The target is a bacterial MobA-like NTP transferase domain-containing protein.

Target sequence: MTVIDNMPPSASLSLTPLILAAGFSSRMKNSNRNRPHYPKALLEIRPGVTFLEEIYRKVSVFSDRVIVVLGSDKDEILARVNIPRSEIVYNADFEKGMFSSVKEGLSRLSRGKAFMINPVDCPGVRQSTYEGLIRQWEKSPEKIHIPSFEGRRGHPAIYPAGLVGDILSSPDELGGGLKFFLEKEKDLILHFDTDDKGVIIDVDTFTDYEKLADALEERKK

Starting binder sequence: SAEEKLIEFFSNPYNRYFLKMFQQYLGELRSGKITKEDVKEKMRKLMGEEYDLIAEAISEYLN

Computed backbone of the complex, before any changes:
């Protein structure tokens, strides 16, 4: 047994990222019936780097544990993606929608932890945006922290530990899902204003993929 | 030494992903599921050309 086998993680926050890659909304919309239908998690942000791996690497900087929730595309994703297997959670009820995937991920959350939601279709958030969002959260850990670009709410969002119990006790088919809790707890919402357009780029179509590429190119300037 | 280079590299939080994957592959090696050459190949592919010197240090460490 070597030193590297037992290296402790660096300092870790009381915050666990959840990456949501379950359900049918995690697949590209097919505008051409003759084209293969691809999981968004396997789209590449740059050659050799999938959306899922990009998000995973970014969020692992701040936490020694990440929860990756998979559903309909689990086997295809696991065959292609280099993600620690111990952090993968399968939601067998993925057909019930995204809220059931959030609840499945939260069922694996360590007691007393806050959580961050990063959908797999939002892979373009800057590392500095995660850093700023986390610094704001550390100052007000009881609040809900949502990044905002030009007045538009984006991803990822941080939710306080105090909401976990209420979310887990809600039915899987709760109308609005997390939006219900955002409306109910609107006085807890603290926006994080950012110039990072990546927070509002959700890739659903190949046109959105082009928007992502444009946003990444602008950062080089 | 190779080990010293790897400890320095893996102590950086920005490289935590690579540490986690290496630790997983080392566990698989000890359980007999994969070989030393499998670990070297997996890490080289994961790290790409950007981290060629670290991939070489991994290979030396495993020898």
């Amino acid at each position: 047994m070597t030193v590297i086998d037992n290296m402790p993680p660096s300092a870790s926050l009381s915050l666990t990222p959840l990456i949501l890659a379950a359900g049918f909304s995690s697949r590209m919309k097919n505008s051409n019936r003759n084209r293969p239908h691809y999981p968004k998690a396997l789209l590449e942000i740059r050659p050799g780097v999938t959306f899922l791996e990009e998000i995973y690497r970014k969020v692992s900087v701040f936490s020694d544990r990440v929860i990756v929730v998979l559903g309909s595309d689990k086997d295809e994703i696991l065959a292609r993606v280099n993600i620690p297997r111990s952090e993968i959670v399968y939601n067998a009820d993925f057909e019930k929608g995204m809220f059931s995937s959030v609840k499945e991920g939260l069922s694996r959350l360590s007691r007393g932890k806050a959580f961050m939601i990063n959908p797999v279709d939002c892979p373009g958030v800057r590392q500095s945006t995660y850093e700023g969002l986390i610094r704001q959260w550390e100052k007000s850990p009881e609040k809900i922290h949502i990044p905002s670009f030009e007045g538009r709410r984006g991803h990822p969002a941080i939710y306080p530990a105090g909401l976990v119990g209420d979310i887990l006790s809600s039915p899987d088919e709760l109308g609005g899902g997390l939006k219900f809790f955002l409306e109910k707890e609107k006085d807890l919402i603290l926006h994080f204003d950012t110039d990072d357009k990546g927070v509002i780029i959700d890739v659903d179509t190949f046109t959105d993929y082009e928007k992502l590429a444009d946003a990444l190119e602008e950062r080089k300037k | 030494s190779a080990e010293e280079k790897l400890i320095e590299f893996f102590s950086n939080p920005y490289n935590r992903y690579f540490l986690k994957m290496f630790q997983q592959y080392l566990g698989e090696l000890r359980s007999g599921k994969i070989t030393k050459e499998d670990v070297k190949e997996k890490m080289r592919k994961l790290m790409g050309e950007e981290y060629d010197l670290i991939a070489e240090a991994i290979s030396e460490y495993l020898n």

All structures and outcomes here are computed by a structural model, and are plausible but unmeasured.

## Mutant 1

Q: What happens to binding when the binder carries Ile7 to Val, in its first helix?

A: Binding probably improves, and this mutant becomes the incumbent, the design to beat. Isoleucine rests against target Val3, whereas the smaller valine only grazes target Val3, Ile4 and Met7. Binder Glu3 gains contact with target Val3, and binder Leu6 leaves target Ile4, so the helix may settle differently.

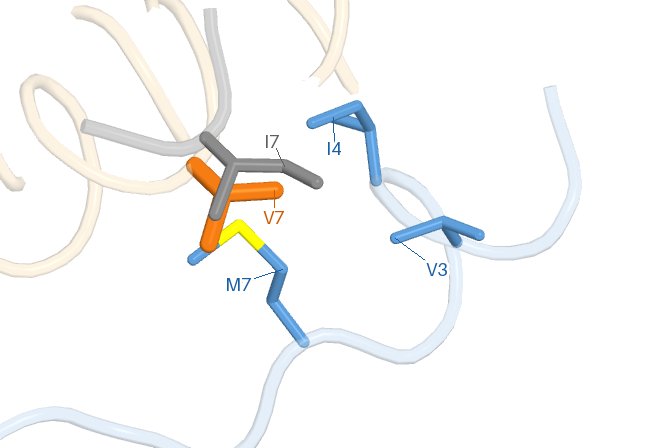
Ile7 to Val, with the old side chain gray, the new one orange, and target Val3, Ile4 and Met7 blue. Only one of the repeated predictions is pictured each time, with dashes for its possible hydrogen bonds; the text counts only contacts that most of the models share.

## Mutant 2

Q: Following Met21 to Leu, in the second helix, how does the binder compare with the incumbent?

A: It is predicted to bind far worse. Methionine lies against target loop residues Asn82, Ile83 and Pro84, and leucine loses Ile83. A branched side chain may follow this surface less well than a flexible, unbranched one.

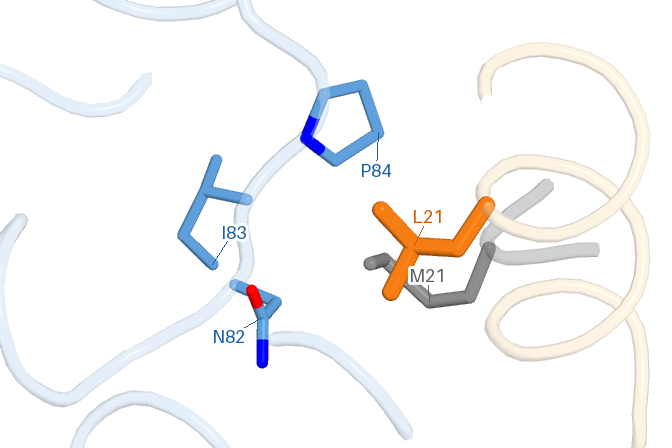
Met21 to Leu, beside target Asn82, Ile83 and Pro84.

## Mutant 3

Q: Does Arg30 to Lys, in the binder's second helix, weaken or strengthen the association?

A: It weakens it in the model. Arginine forms a salt bridge with target Asp5, while lysine finds no lasting partner. Positive charge alone seems insufficient without arginine's reach and broad tip.

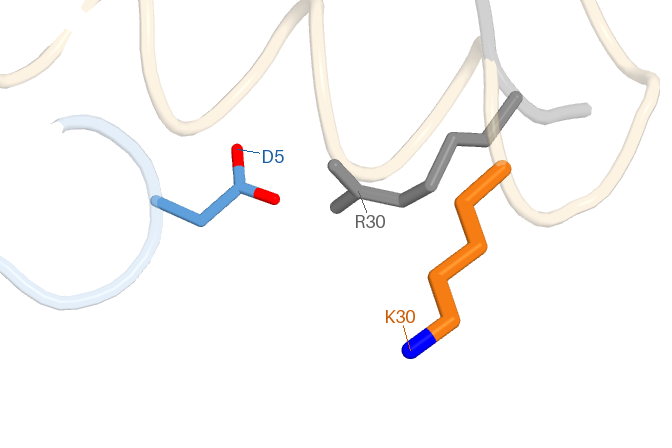
Arg30 to Lys, with target Asp5.

## Mutant 4

Q: What is the binding outcome of Tyr17 to Arg, in the binder's second helix?

A: A large predicted reduction. Tyrosine sits against target Tyr56 and Arg57 and hydrogen-bonds to the backbone of target Asn82. The mutant cannot be placed reliably, perhaps because it removes the ring and brings a positive charge near Arg57.

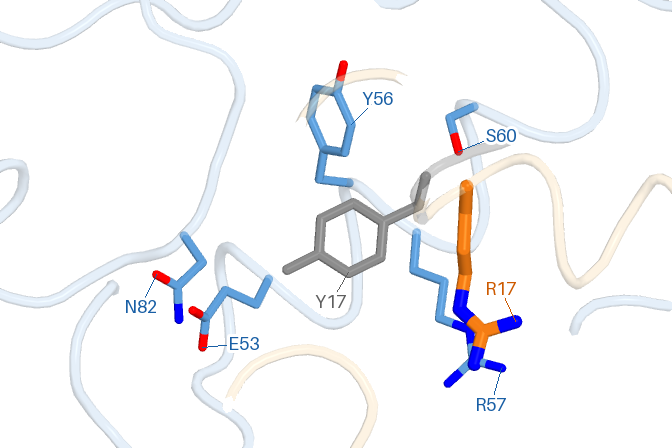
Tyr17 to Arg, overlaid on the incumbent's pose, with target Tyr56, Arg57 and Asn82.

## Mutant 5

Q: What happens to binding when the binder's second helix carries Phe18 to Tyr?

A: Binding probably improves, and the replacement is kept. Phenylalanine presses against target Arg57, which tyrosine only brushes. Binder Leu19 gains contact with target Met7, but binder Arg16 and Tyr51 lose hydrogen bonds to the target's Ser63 backbone and Arg57, respectively. These contacts do not explain the gain.

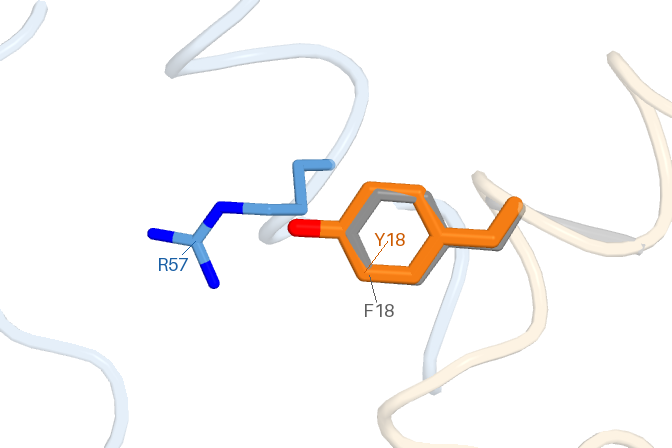
Phe18 to Tyr, beside target Arg57.

## Mutant 6

Q: Following Phe22 to Leu, in the second helix, how does the binder compare with the incumbent?

A: It is expected to bind worse. Both side chains touch target Ile4, but the smaller leucine may cover that hydrophobic residue less fully than the ring does.

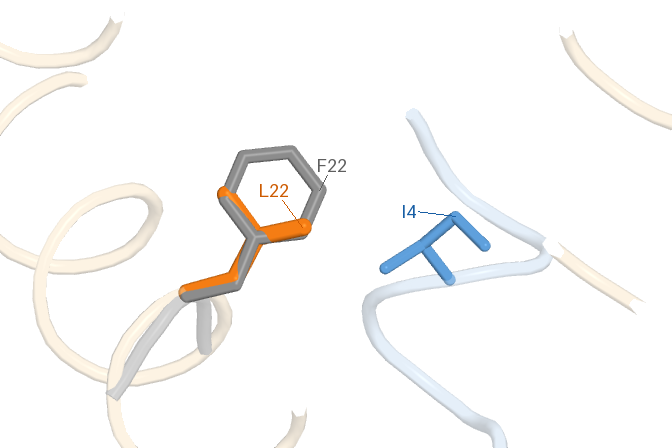
Phe22 to Leu, with target Ile4.

## Mutant 7

Q: Does Met21 to Phe in the binder weaken or strengthen the association?

A: It is predicted to weaken it greatly. Methionine fits against target Asn82, Ile83 and Pro84, but phenylalanine yields no dependable bound structure. Although also hydrophobic, its ring may be too bulky and rigid for this loop.

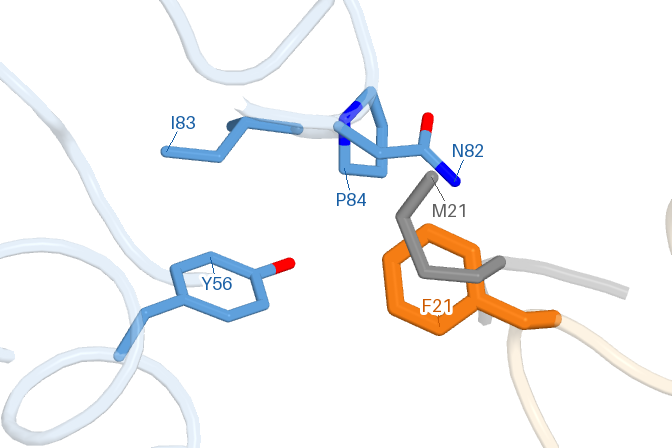
Met21 to Phe, near target Tyr56, Asn82, Ile83 and Pro84.

## Mutant 8

Q: What is the binding outcome of Arg16 to Met, early in the binder's second helix?

A: A predicted reduction. Arginine donates hydrogen bonds to the backbone of target Ser60 and Val61. Methionine instead leans on target Pro9, Ser10 and Ser60, and that packing apparently cannot make up for the lost bonds.

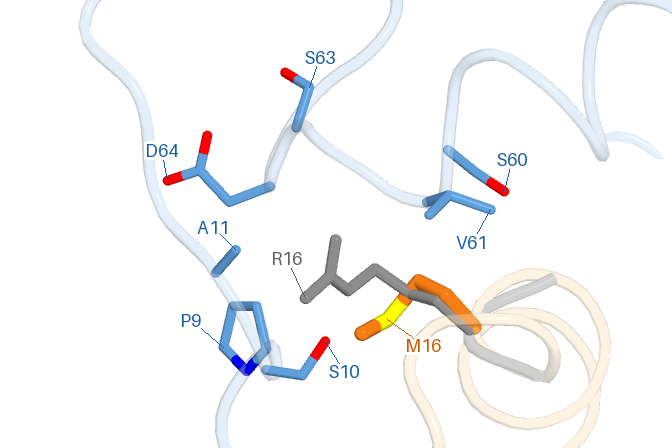
Arg16 to Met, with target Pro9, Ser10, Ser60 and Val61.

## Mutant 9

Q: What happens to binding when the binder carries Arg16 to Trp?

A: Binding probably deteriorates sharply, and the mutant's position on the target is uncertain. A large, stiff ring is unlikely to reproduce arginine's hydrogen bonds to the backbone of target Ser60 and Val61.

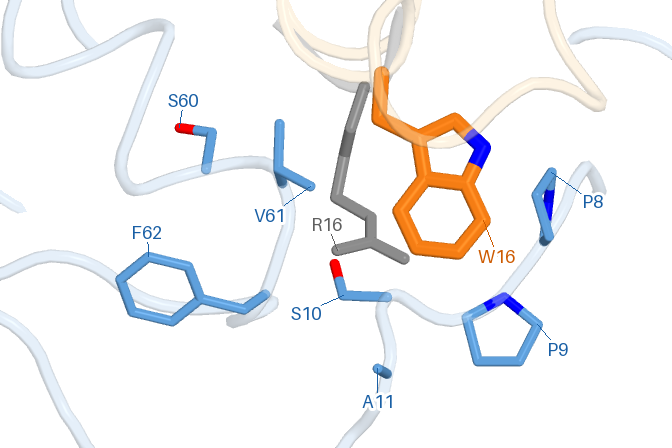
Arg16 to Trp, near target Pro9, Ser10, Ser60 and Val61.

## Mutant 10

Q: Following Tyr17 to Phe, how does the binder compare with the incumbent?

A: It binds worse in the model. The ring still meets target Tyr56, Arg57 and Asn82, but the hydrogen bond to the Asn82 backbone disappears with the hydroxyl. That bond likely matters, though contacts also shift elsewhere, with binder Tyr25 losing its own bond to target Asn82.

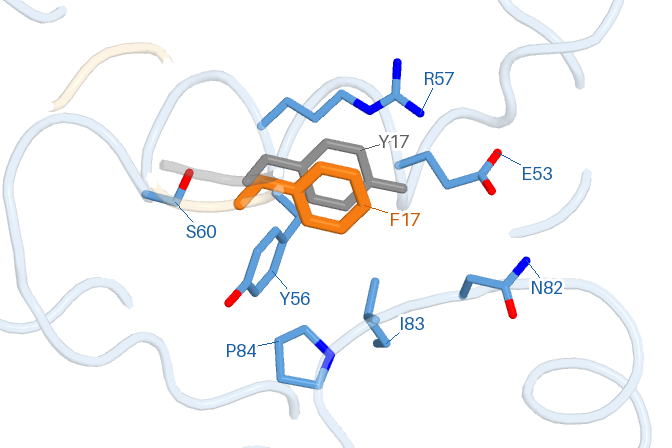
Tyr17 to Phe, beside target Tyr56, Arg57 and Asn82.

## Mutant 11

Q: With Tyr18 now in the binder, does Tyr17 to Arg weaken or strengthen the association?

A: It greatly weakens the predicted association, again leaving no trustworthy placement. Arginine seems unable to replace the ring's contacts with target Tyr56, Arg57 and Asn82 in either background.

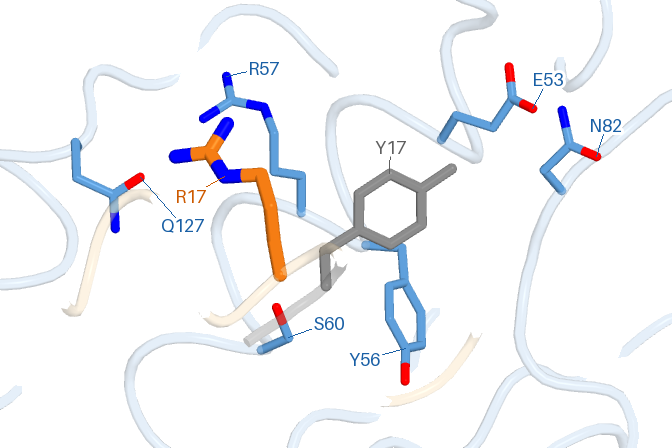
Tyr17 to Arg, superimposed on the incumbent's pose, with target Tyr56, Arg57 and Asn82.

## Mutant 12

Q: What is the binding outcome of Arg16 to Glu in the binder?

A: A large computed reduction, with no convincing bound arrangement. The backbone oxygens of target Ser60 and Val61 accept hydrogen bonds from arginine. Negatively charged glutamate cannot donate these and may be repelled.

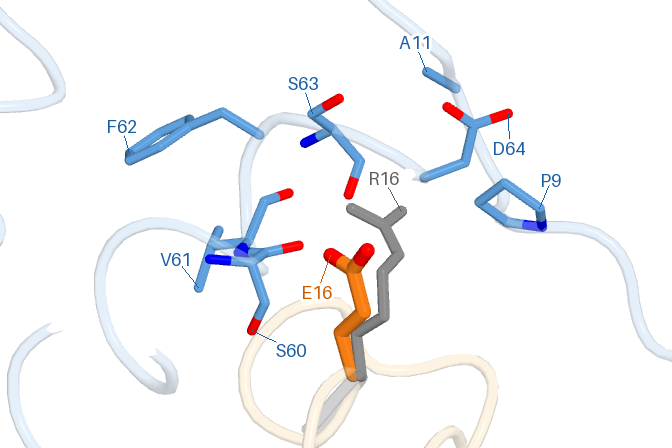
Arg16 to Glu, overlaid on the incumbent's pose, with target Ser60, Val61 and Asp64.

## Mutant 13

Q: What happens to binding when the binder carries Leu29 to Val, late in its second helix?

A: Binding probably deteriorates. Leucine reaches target Met1, while valine, presumably too short, makes no consistent contact. Binder Gln24 also stops packing against target Arg85.

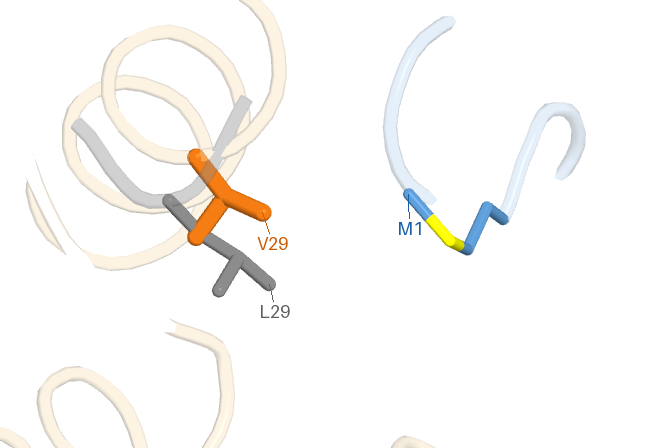
Leu29 to Val, with target Met1.

## Mutant 14

Q: Following Met21 to Ile, how does the binder compare with the incumbent?

A: It is predicted to bind far worse. Isoleucine touches target Asn82, Ile83 and Pro84 just as methionine does, so these contacts do not explain the drop. Together with leucine and phenylalanine, it suggests that the site suits a slender, unbranched chain.

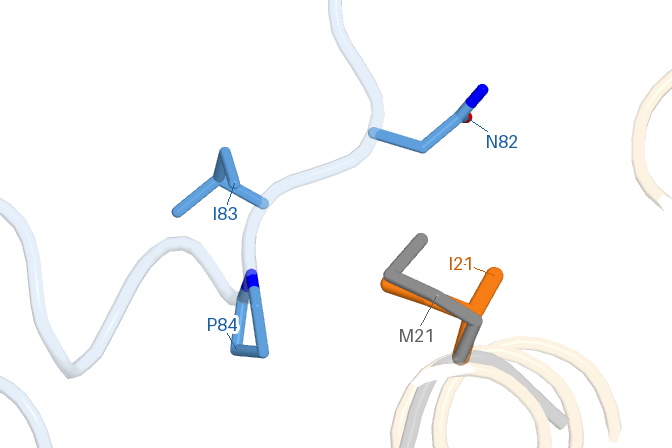
Met21 to Ile, beside target Asn82, Ile83 and Pro84.

## Mutant 15

Q: Does Tyr25 to Trp, in the binder's second helix, weaken or strengthen the association?

A: It strengthens it in the model, and this mutant becomes the incumbent. Tyrosine hydrogen-bonds to target Asn82, whereas tryptophan packs against it. Binder Glu28 gains a salt bridge with target Arg85, and binder Gln23 and Tyr61 gain hydrogen bonds to the target's Met7 backbone and Thr2, respectively. The broader ring and these bonds may outweigh packing lost at binder Phe10, Leu29 and Leu46.

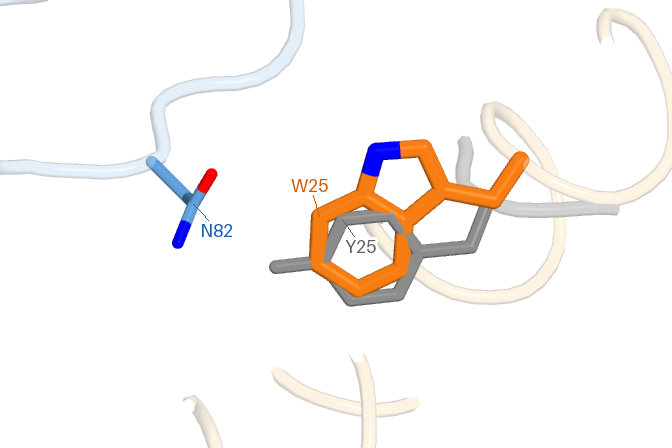
Tyr25 to Trp, with target Asn82.

## What the target wants

Mutant 15 is the best design overall. It carries Ile7 to Val, Phe18 to Tyr and Tyr25 to Trp, and is predicted to bind far better than the starting binder.

Final binder sequence: SAEEKLVEFFSNPYNRYYLKMFQQWLGELRSGKITKEDVKEKMRKLMGEEYDLIAEAISEYLN

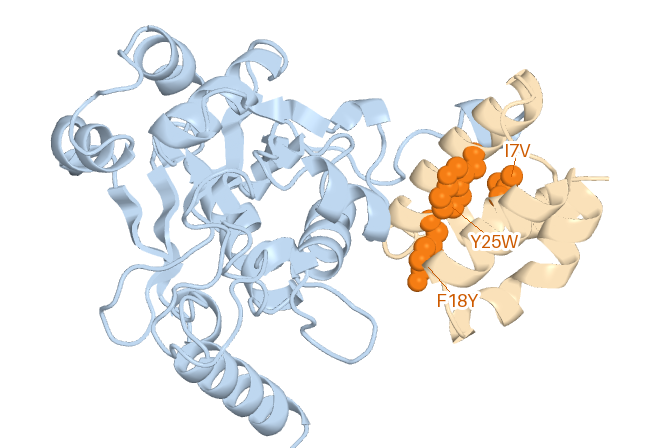
The final complex, with the target pale blue, the binder pale orange and side chains that differ from the start as orange spheres.

The predictions favor an interface carried by the binder's second helix. At its center, Arg16 donates hydrogen bonds to the target backbone at Ser60 and Val61. Binder Tyr17 supplies both a ring for target Tyr56 and Arg57 and a hydroxyl for the Asn82 backbone, while the binder's flexible Met21 fits the target loop from Asn82 to Pro84.

Around this center, they favor binder aromatics: Phe22 against target Ile4, Trp25 against target Asn82, and Tyr18, which hydrogen-bonds to target Arg57 in the final model. They also prefer the binder's small Val7 near target Val3 and Met7, and its long Arg30 opposite target Asp5.

The replacements to avoid most are branched or aromatic side chains at binder position 21, arginine at 17, and tryptophan or glutamate at 16. Even conservative trimming at binder positions 17, 22, 29 and 30 lowers predicted binding, which suggests that shape and reach matter here alongside charge and hydrophobicity.